Engineer: The target is a bacterial Roadblock/LAMTOR2 domain-containing protein, with this sequence: MLPEALLDRIFQLSPRVRYAAVRVGTQLWVRQREGIANASAAETDRFEELLVNPALLTLVTQRGAIDCGGARCLLVRYGQCFQFVRAWADGHVSVALDPAADVIGLAGQLDGLLEGMAS

The starting minibinder is: MKITIEEAAELQDKANKSVLEKGDVSLAYEVKDNKKYLRNIYKSGEVISFILDKETGEVYKEVKQQ

The two are predicted to dock like this:
């Protein structure tokens, strides 16, 4: 699936999706819902997605391999949003969700979307 | 030394792989003033950092020995 088509599908899951990013190799596709207050700068988003989020996933993957059956995703509650991060293809997908979102339900939908595309 | 974000990402992917395969890198993230630091601390004592200057948007690589 092309990254832009995947972004379309992610945003269609819920109006609570504020931001999504798809990384493949060192290339990054970013989409942000219009009208969001305190939108982050593009260079900050690139640093977070290309450097920081892969490092966080690496730590979770290392921990999950010990005795948890591997890592599926990382879900973090920040003060302003929930952030979902999951490995996909040779990169990852990152989704920021409004705090009012049904985050557990949406994480399940995101997992299904990202796994079901290949089969 | 100034680098592209793409070069930094490739180097960080290598460090991440070393974490998973060898467990010889510790990772640290620091935000101070207008900069973000992602540090790779190797068992050898080498520290390789990728730094974003939030005012300029420029990315730097820093290499030090601990």
């Amino acid at each position: 699936m092309l990254p832009e088509a995947l972004l379309d599908r992610i945003f269609q899951l819920s109006p609570r999706v504020r931001y999504a990013a798809v990384r493949v190799g060192t290339q990054l596709w970013v989409r942000q819902r219009e009208g969001i207050a305190n939108a982050s700068a593009a260079e900050t988003d690139r640093f977070e997605e290309l450097l920081v989020n892969p490092a966080l996933l690496t730590l979770v993957t290392q921990r999950g391999a010990i005795d948890c059956g591997g890592a599926r995703c990382l879900l973090v509650r920040y003060g302003q949003c929930f952030q979902f991060v999951r490995a996909w293809a040779d990169g990852h997908v990152s989704v920021a969700l409004d705090p009012a979102a049904d985050v557990i339900g949406l994480a399940g939908q995101l997992d299904g979307l990202l796994e079901g595309m290949a089969s | 030394m100034k680098i592209t974000i793409e070069e930094a990402a490739e180097l960080q992917d290598k460090a991440n792989k070393s974490v998973l395969e060898k467990g010889d890198v510790s990772l640290a993230y620091e935000v101070k003033d207008n900069k973000k630091y992602l540090r790779n601390i190797y068992k050898s004592g080498e520290v390789i950092s990728f730094i974003l200057d939030k005012e300029t948007g420029e990315v730097y690589k820093e290499v030090k020995q601990q």

Analyst: Every structure and binding effect discussed here is computed rather than measured.

Engineer: How does E10L/K36R in the binder change affinity for the target?

Analyst: It is predicted to raise it, so both substitutions enter the parent sequence. In the binder's helix, L10 touches target T26 as glutamate did, with a more hydrophobic side chain. On the second strand, R36 keeps lysine's salt bridge to target E48 but loses its contact with F47. Neither substitution can be credited alone.

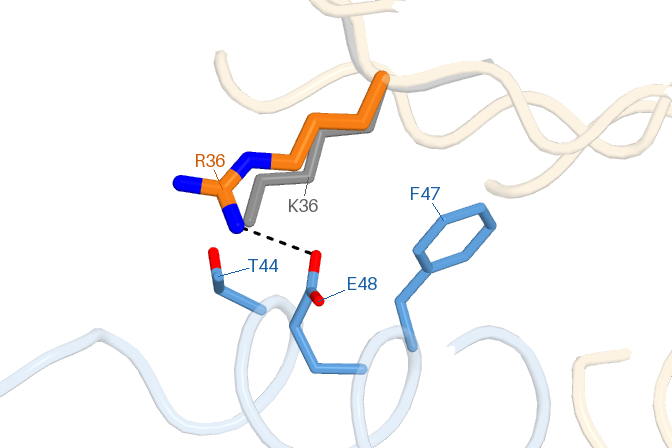
K36R near target T44, F47 and E48, with the old side chain gray, the new one orange and target residues blue. Here and below, any dashes link polar atoms that lie close in one sampled model; the text goes by what most predictions agree on, which may be fewer bonds.

Engineer: Is the R36E/E46V variant a stronger binder than the parent sequence?

Analyst: No, it is predicted to be about equivalent, and the parent stays. Binder E36 trades the salt bridge for a like charge beside target E48, though it touches target F47. Binder Y29 also loses its hydrogen bond to E48, while binder position 46 makes no steady contact either way. Pairing with E48 may therefore be dispensable.

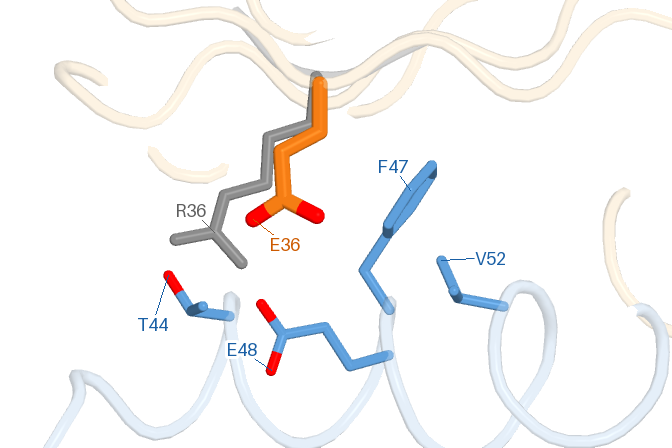
R36E with target T44, F47, E48 and V52.

Engineer: Does L20I/L52M do anything to binding at all?

Analyst: Yes, it weakens predicted binding. The binder's helical position 20 still meets target T58, T61 and Q62, and position 52, on its third strand, still meets target T44 and F47. These unchanged contacts don't explain the loss.

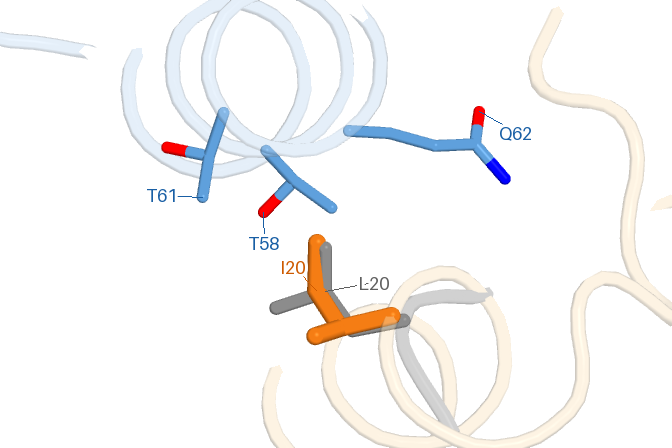
L20I with target T58, T61 and Q62.

Engineer: What is the expected affinity change for A9V/Y29E?

Analyst: A decrease is expected. In the binder's helix, valine presses against target T26, L50 and L51, which A9 only grazed, and binder D13 loses its salt bridge to target R23. On the first strand, E29 replaces a hydrogen bond to target E48 with a like charge. Crowding or repulsion could be responsible.

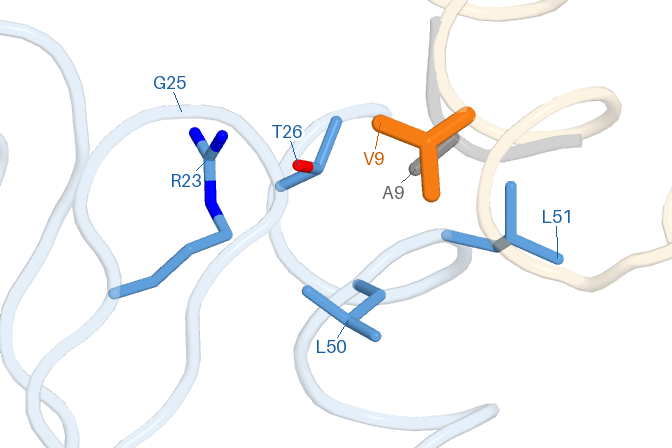
A9V with target R23, G25, T26, L50 and L51.

Engineer: How does G23N/K54Q change affinity?

Analyst: It probably raises it, by the prediction, and both are carried forward. Both sit in binder loops. G23 hardly reached target Q62, whereas asparagine's amide hydrogen-bonds to it, a plausible source of the gain. Binder position 54 only brushes target T44 before and after.

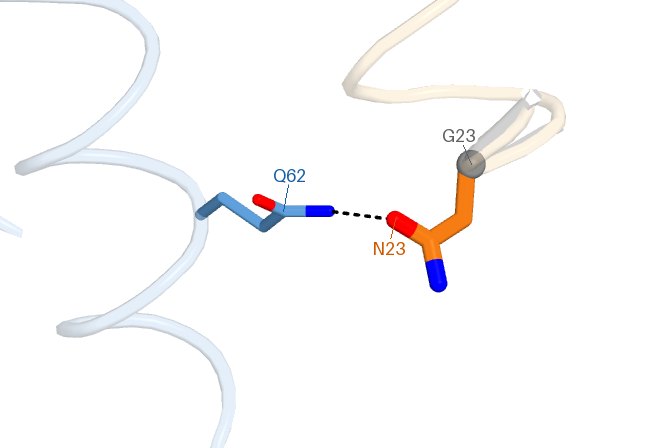
G23N with target Q62.

Engineer: Is Q12A/Y29V a stronger binder than the parent sequence?

Analyst: Yes, it is predicted to be stronger and becomes the parent. The binder's helical position 12 largely withdraws from target L51. Binder V29 gives up the hydrogen bond to target E48 but still lies against V52, and valine suits both a strand and a nonpolar neighbor. Binder L52 shifts from target T44 to E43, and binder L38 leaves target A55. Smaller side chains may let the surfaces settle together better.

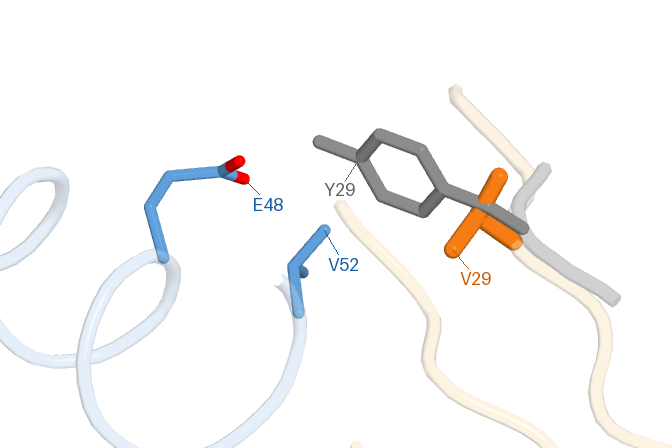
Y29V with target E48 and V52.

Engineer: Does N16Q/L38F do anything to binding?

Analyst: Yes, it weakens predicted binding greatly. In the binder's helix, Q16 reaches beyond target T58 to P54 and A55. On the second strand, F38 adds target V52 and A55 to leucine's F47 and L51. Meanwhile, binder D13 loses its bridge to target R23, so the extra bulk may be displacing the helix.

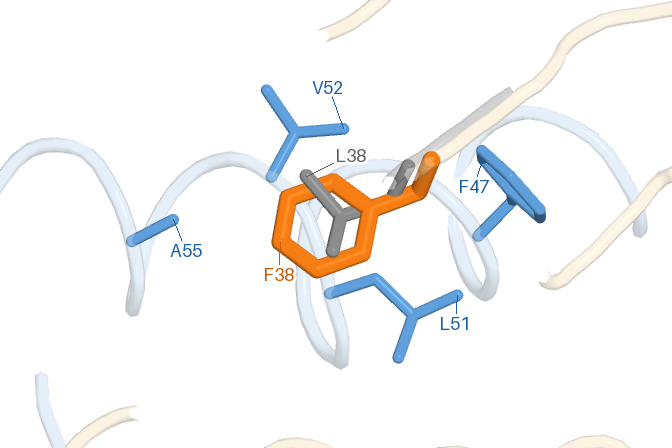
L38F with target F47, L51, V52 and A55.

Engineer: What affinity change is expected for N23Q/L27Q?

Analyst: A large decrease is predicted. The longer amide at binder position 23 loses the hydrogen bond to target Q62. On the first strand, L27 covered target A55, T58 and L59, while glutamine scarcely touches A55 alone. A polar group likely suits that mostly nonpolar patch poorly, though either loss could matter.

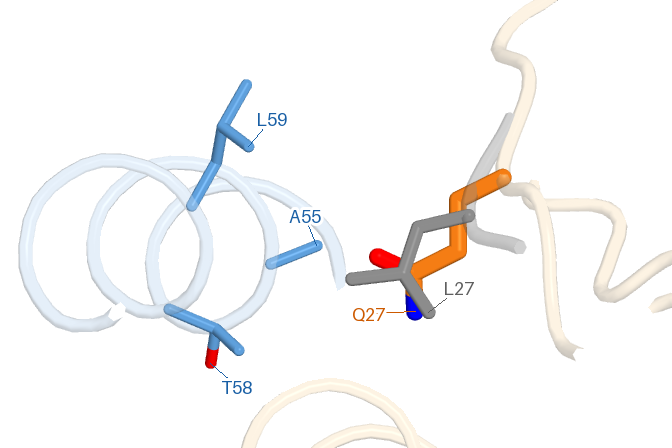
L27Q with target A55, T58 and L59.

Engineer: How does E6K/L52V change affinity?

Analyst: It is expected to lower it. Reversing the charge at the binder's helical position 6 keeps the contact with target T26 but removes the salt bridge to R46. The shorter valine at binder position 52 keeps target F47 but no longer reaches E43. New contacts from binder I5 and R36 apparently don't compensate.

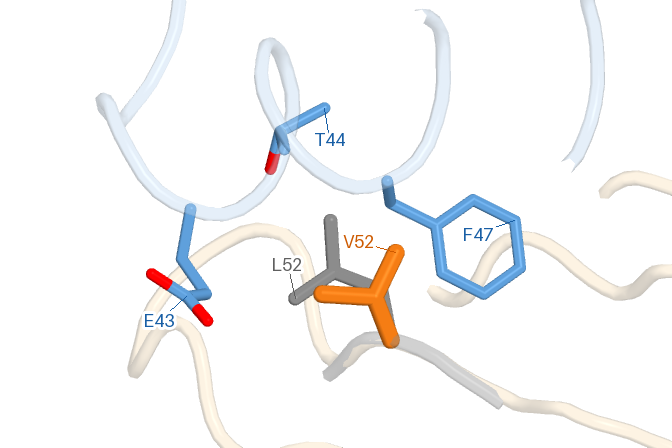
L52V with target E43, T44 and F47.

Engineer: Is D13N/R36M stronger than the parent sequence?

Analyst: No, it is modelled as far weaker. Binder N13 loses aspartate's bridge to target R23. Binder M36 keeps target F47 but loses T44 and the bridge to E48. Since the R36E design tolerated losing that second bridge, I suspect D13N more, though it isn't isolated.

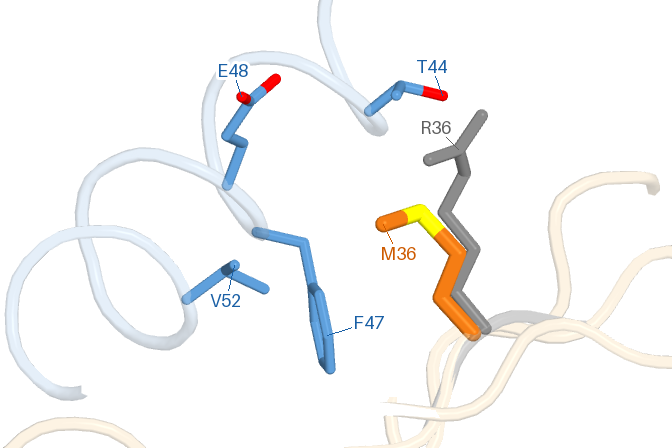
R36M with target T44, F47, E48 and V52.

Engineer: Does A12M/Y37F affect binding at all?

Analyst: Yes, it sharply weakens predicted binding. Binder M12 restores contact with target L51, but binder L27 loses target L59 and binder R36 loses target T44. Position 37, on the binder's second strand, only skims target F47 with or without its hydroxyl. Methionine may wedge the surfaces apart.

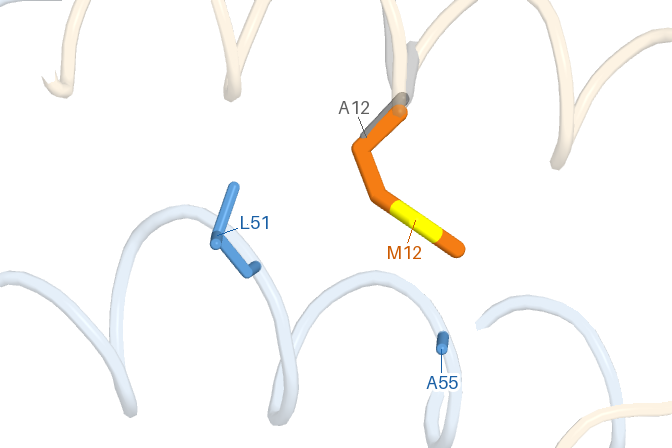
A12M with target L51 and A55.

Engineer: What is the expected affinity change for V19T/N23R?

Analyst: A large decrease is expected. In the binder's helix, T19 keeps valine's contact with target T58 and the backbone hydrogen bond involving target Q62, but is more polar. Arginine at binder position 23 rests against Q62 without asparagine's hydrogen bond. As with glutamine there, a longer side chain may fit the geometry poorly.

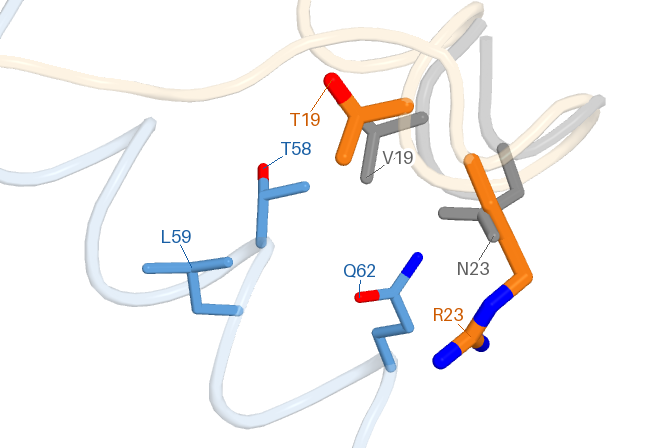
V19T and N23R with target T58, L59 and Q62.

Engineer: How does I5R/A9Q change affinity?

Analyst: It lowers predicted affinity a great deal. Binder I5 lay against hydrophobic target F47, L50 and L51. Arginine keeps only L50, and bridges to target E43 while approaching the like charge of R46. Binder Q9 hydrogen-bonds to the backbone of target G25, but binder E6 and L10 leave target T26, and binder D13 loses target R23. The new polar bonds seem a poor trade.

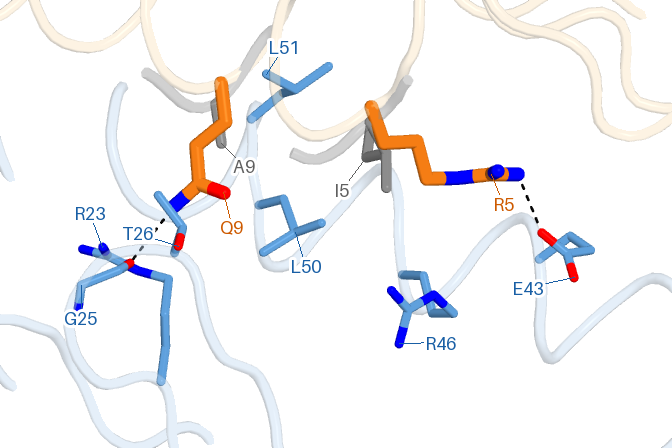
I5R and A9Q with target R23, G25, T26, E43, R46, L50 and L51.

Engineer: Is L38M/I51V stronger than the parent sequence?

Analyst: No, it is predicted to be about equal, so the parent stays. Binder M38 keeps target F47 and L51 and adds V52 and A55, just as phenylalanine did, but its flexible chain may fit more easily. Position 51, on the binder's third strand, has only marginal contact with target F47 either way.

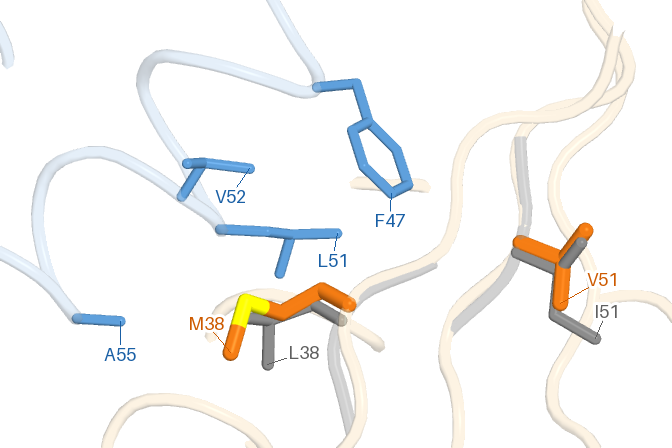
L38M and I51V with target F47, L51, V52 and A55.

Engineer: Does I5E/A12V do anything to binding?

Analyst: Yes, it weakens it greatly in the prediction. Binder E5 forms a salt bridge with target R46 but abandons F47, L50 and L51. Binder V12 presses on target L51, and binder L20 loses target T61. With either charge at position 5, lost hydrophobic contact is a likely cost.

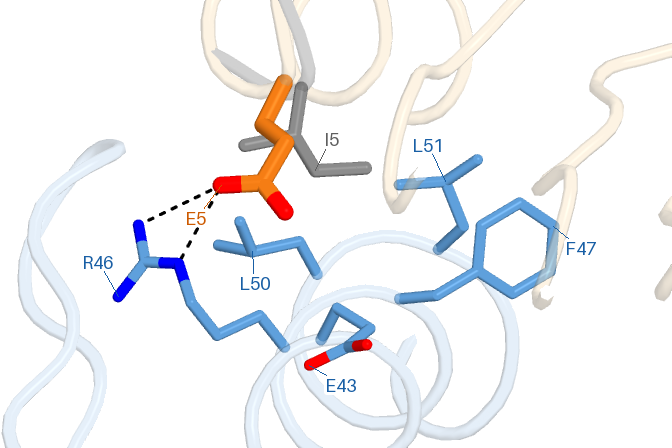
I5E with target E43, R46, F47, L50 and L51.

Engineer: What affinity change is expected for A9L/N16L?

Analyst: A large decrease is predicted, and the binder can't be placed on the target with confidence. In the parent, binder A9 sits lightly by target R23, T26, L50 and L51, and binder N16 touches target T58. Leucine might crowd either site, but there are no reliable new contacts to judge by.

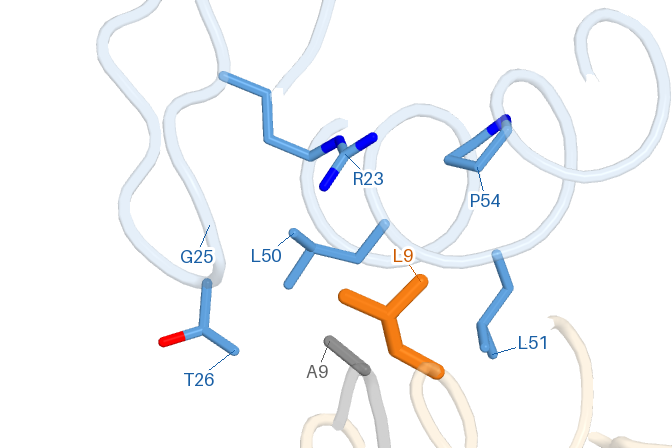
A9L with target R23, G25, T26, L50, L51 and P54.

Engineer: How does A9F/Q54N change affinity?

Analyst: The prediction is that it lowers it. Binder F9 spreads over target R23, G25, T26 and L50, while binder E6 and L10 lose target T26 and binder D13 loses its salt bridge. The ring seems to displace its neighbors. Binder position 54 stays at the fringe of target T44.

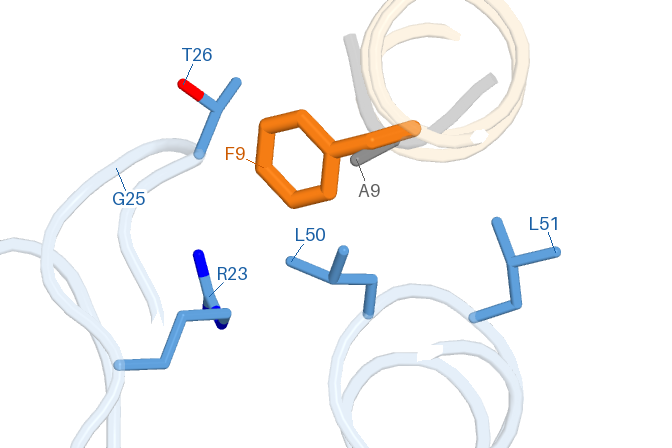
A9F with target R23, G25, T26, L50 and L51.

Engineer: Is A9V/Y37R stronger than the parent sequence?

Analyst: No, it is predicted to be weaker. Binder V9 adds firm contact with target T26 and L50, and binder F50 shifts from target L51 to F47. Binder R37 hardly meets the target, like the tyrosine before it. Every design that enlarges A9 fares worse, which suggests limited room, although each carries a second substitution.

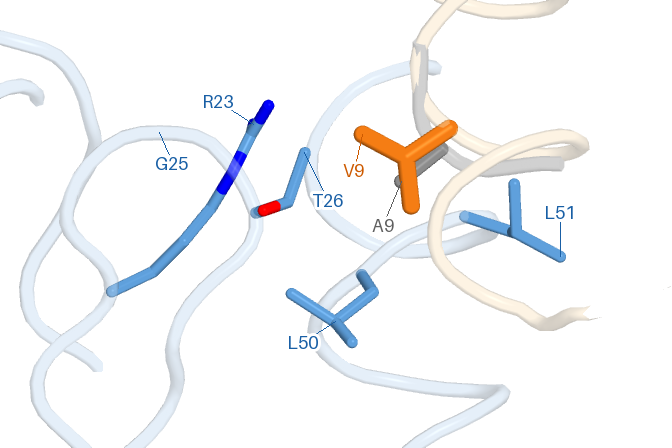
A9V with target R23, G25, T26, L50 and L51.

Engineer: Which design is best overall?

Analyst: The one carrying E10L/Q12A/G23N/Y29V/K36R/K54Q. It is predicted to bind far better than the start, with a confidently modelled interface. Its sequence is: MKITIEEAALLADKANKSVLEKNDVSLAVEVKDNKRYLRNIYKSGEVISFILDQETGEVYKEVKQQ

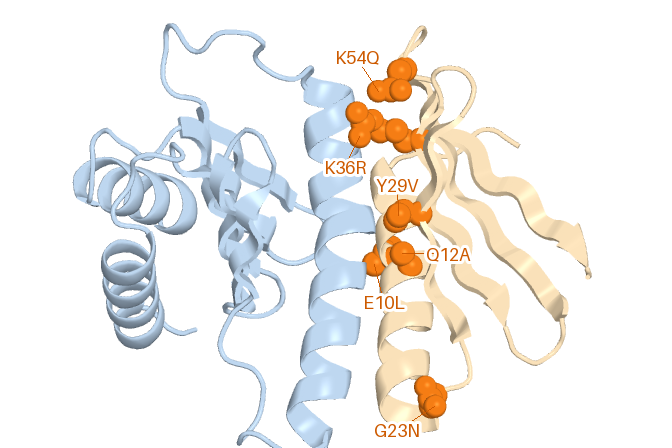
The final complex, with the target pale blue, the binder pale orange and side chains that differ from the start as orange spheres.

Engineer: What does this target want from a binder?

Analyst: The predictions favor hydrophobic cover of the target's helical surface. Binder I5, A8, L38, F50 and L52 surround target F47, L50 and L51. Binder V29 meets target V52, while binder V19, L20 and L27 cover the stretch from target A55 to Q62.

Around that core, they favor acidic binder residues at 6 and 13, facing target R46 and R23, and asparagine at binder 23 for target Q62. The best design also sets binder L10 against target T26, N16 against target T58 and R36 against target E48, though that last salt bridge looks negotiable.

They favor alanine at binder positions 9 and 12, and disfavor charge at 5, a polar side chain at 27 and longer ones at 23. Position 38 appears to accept methionine more readily than an aromatic ring. Because substitutions came in pairs, these preferences are inferences, but added bulk that costs neighboring contacts is repeatedly disfavored.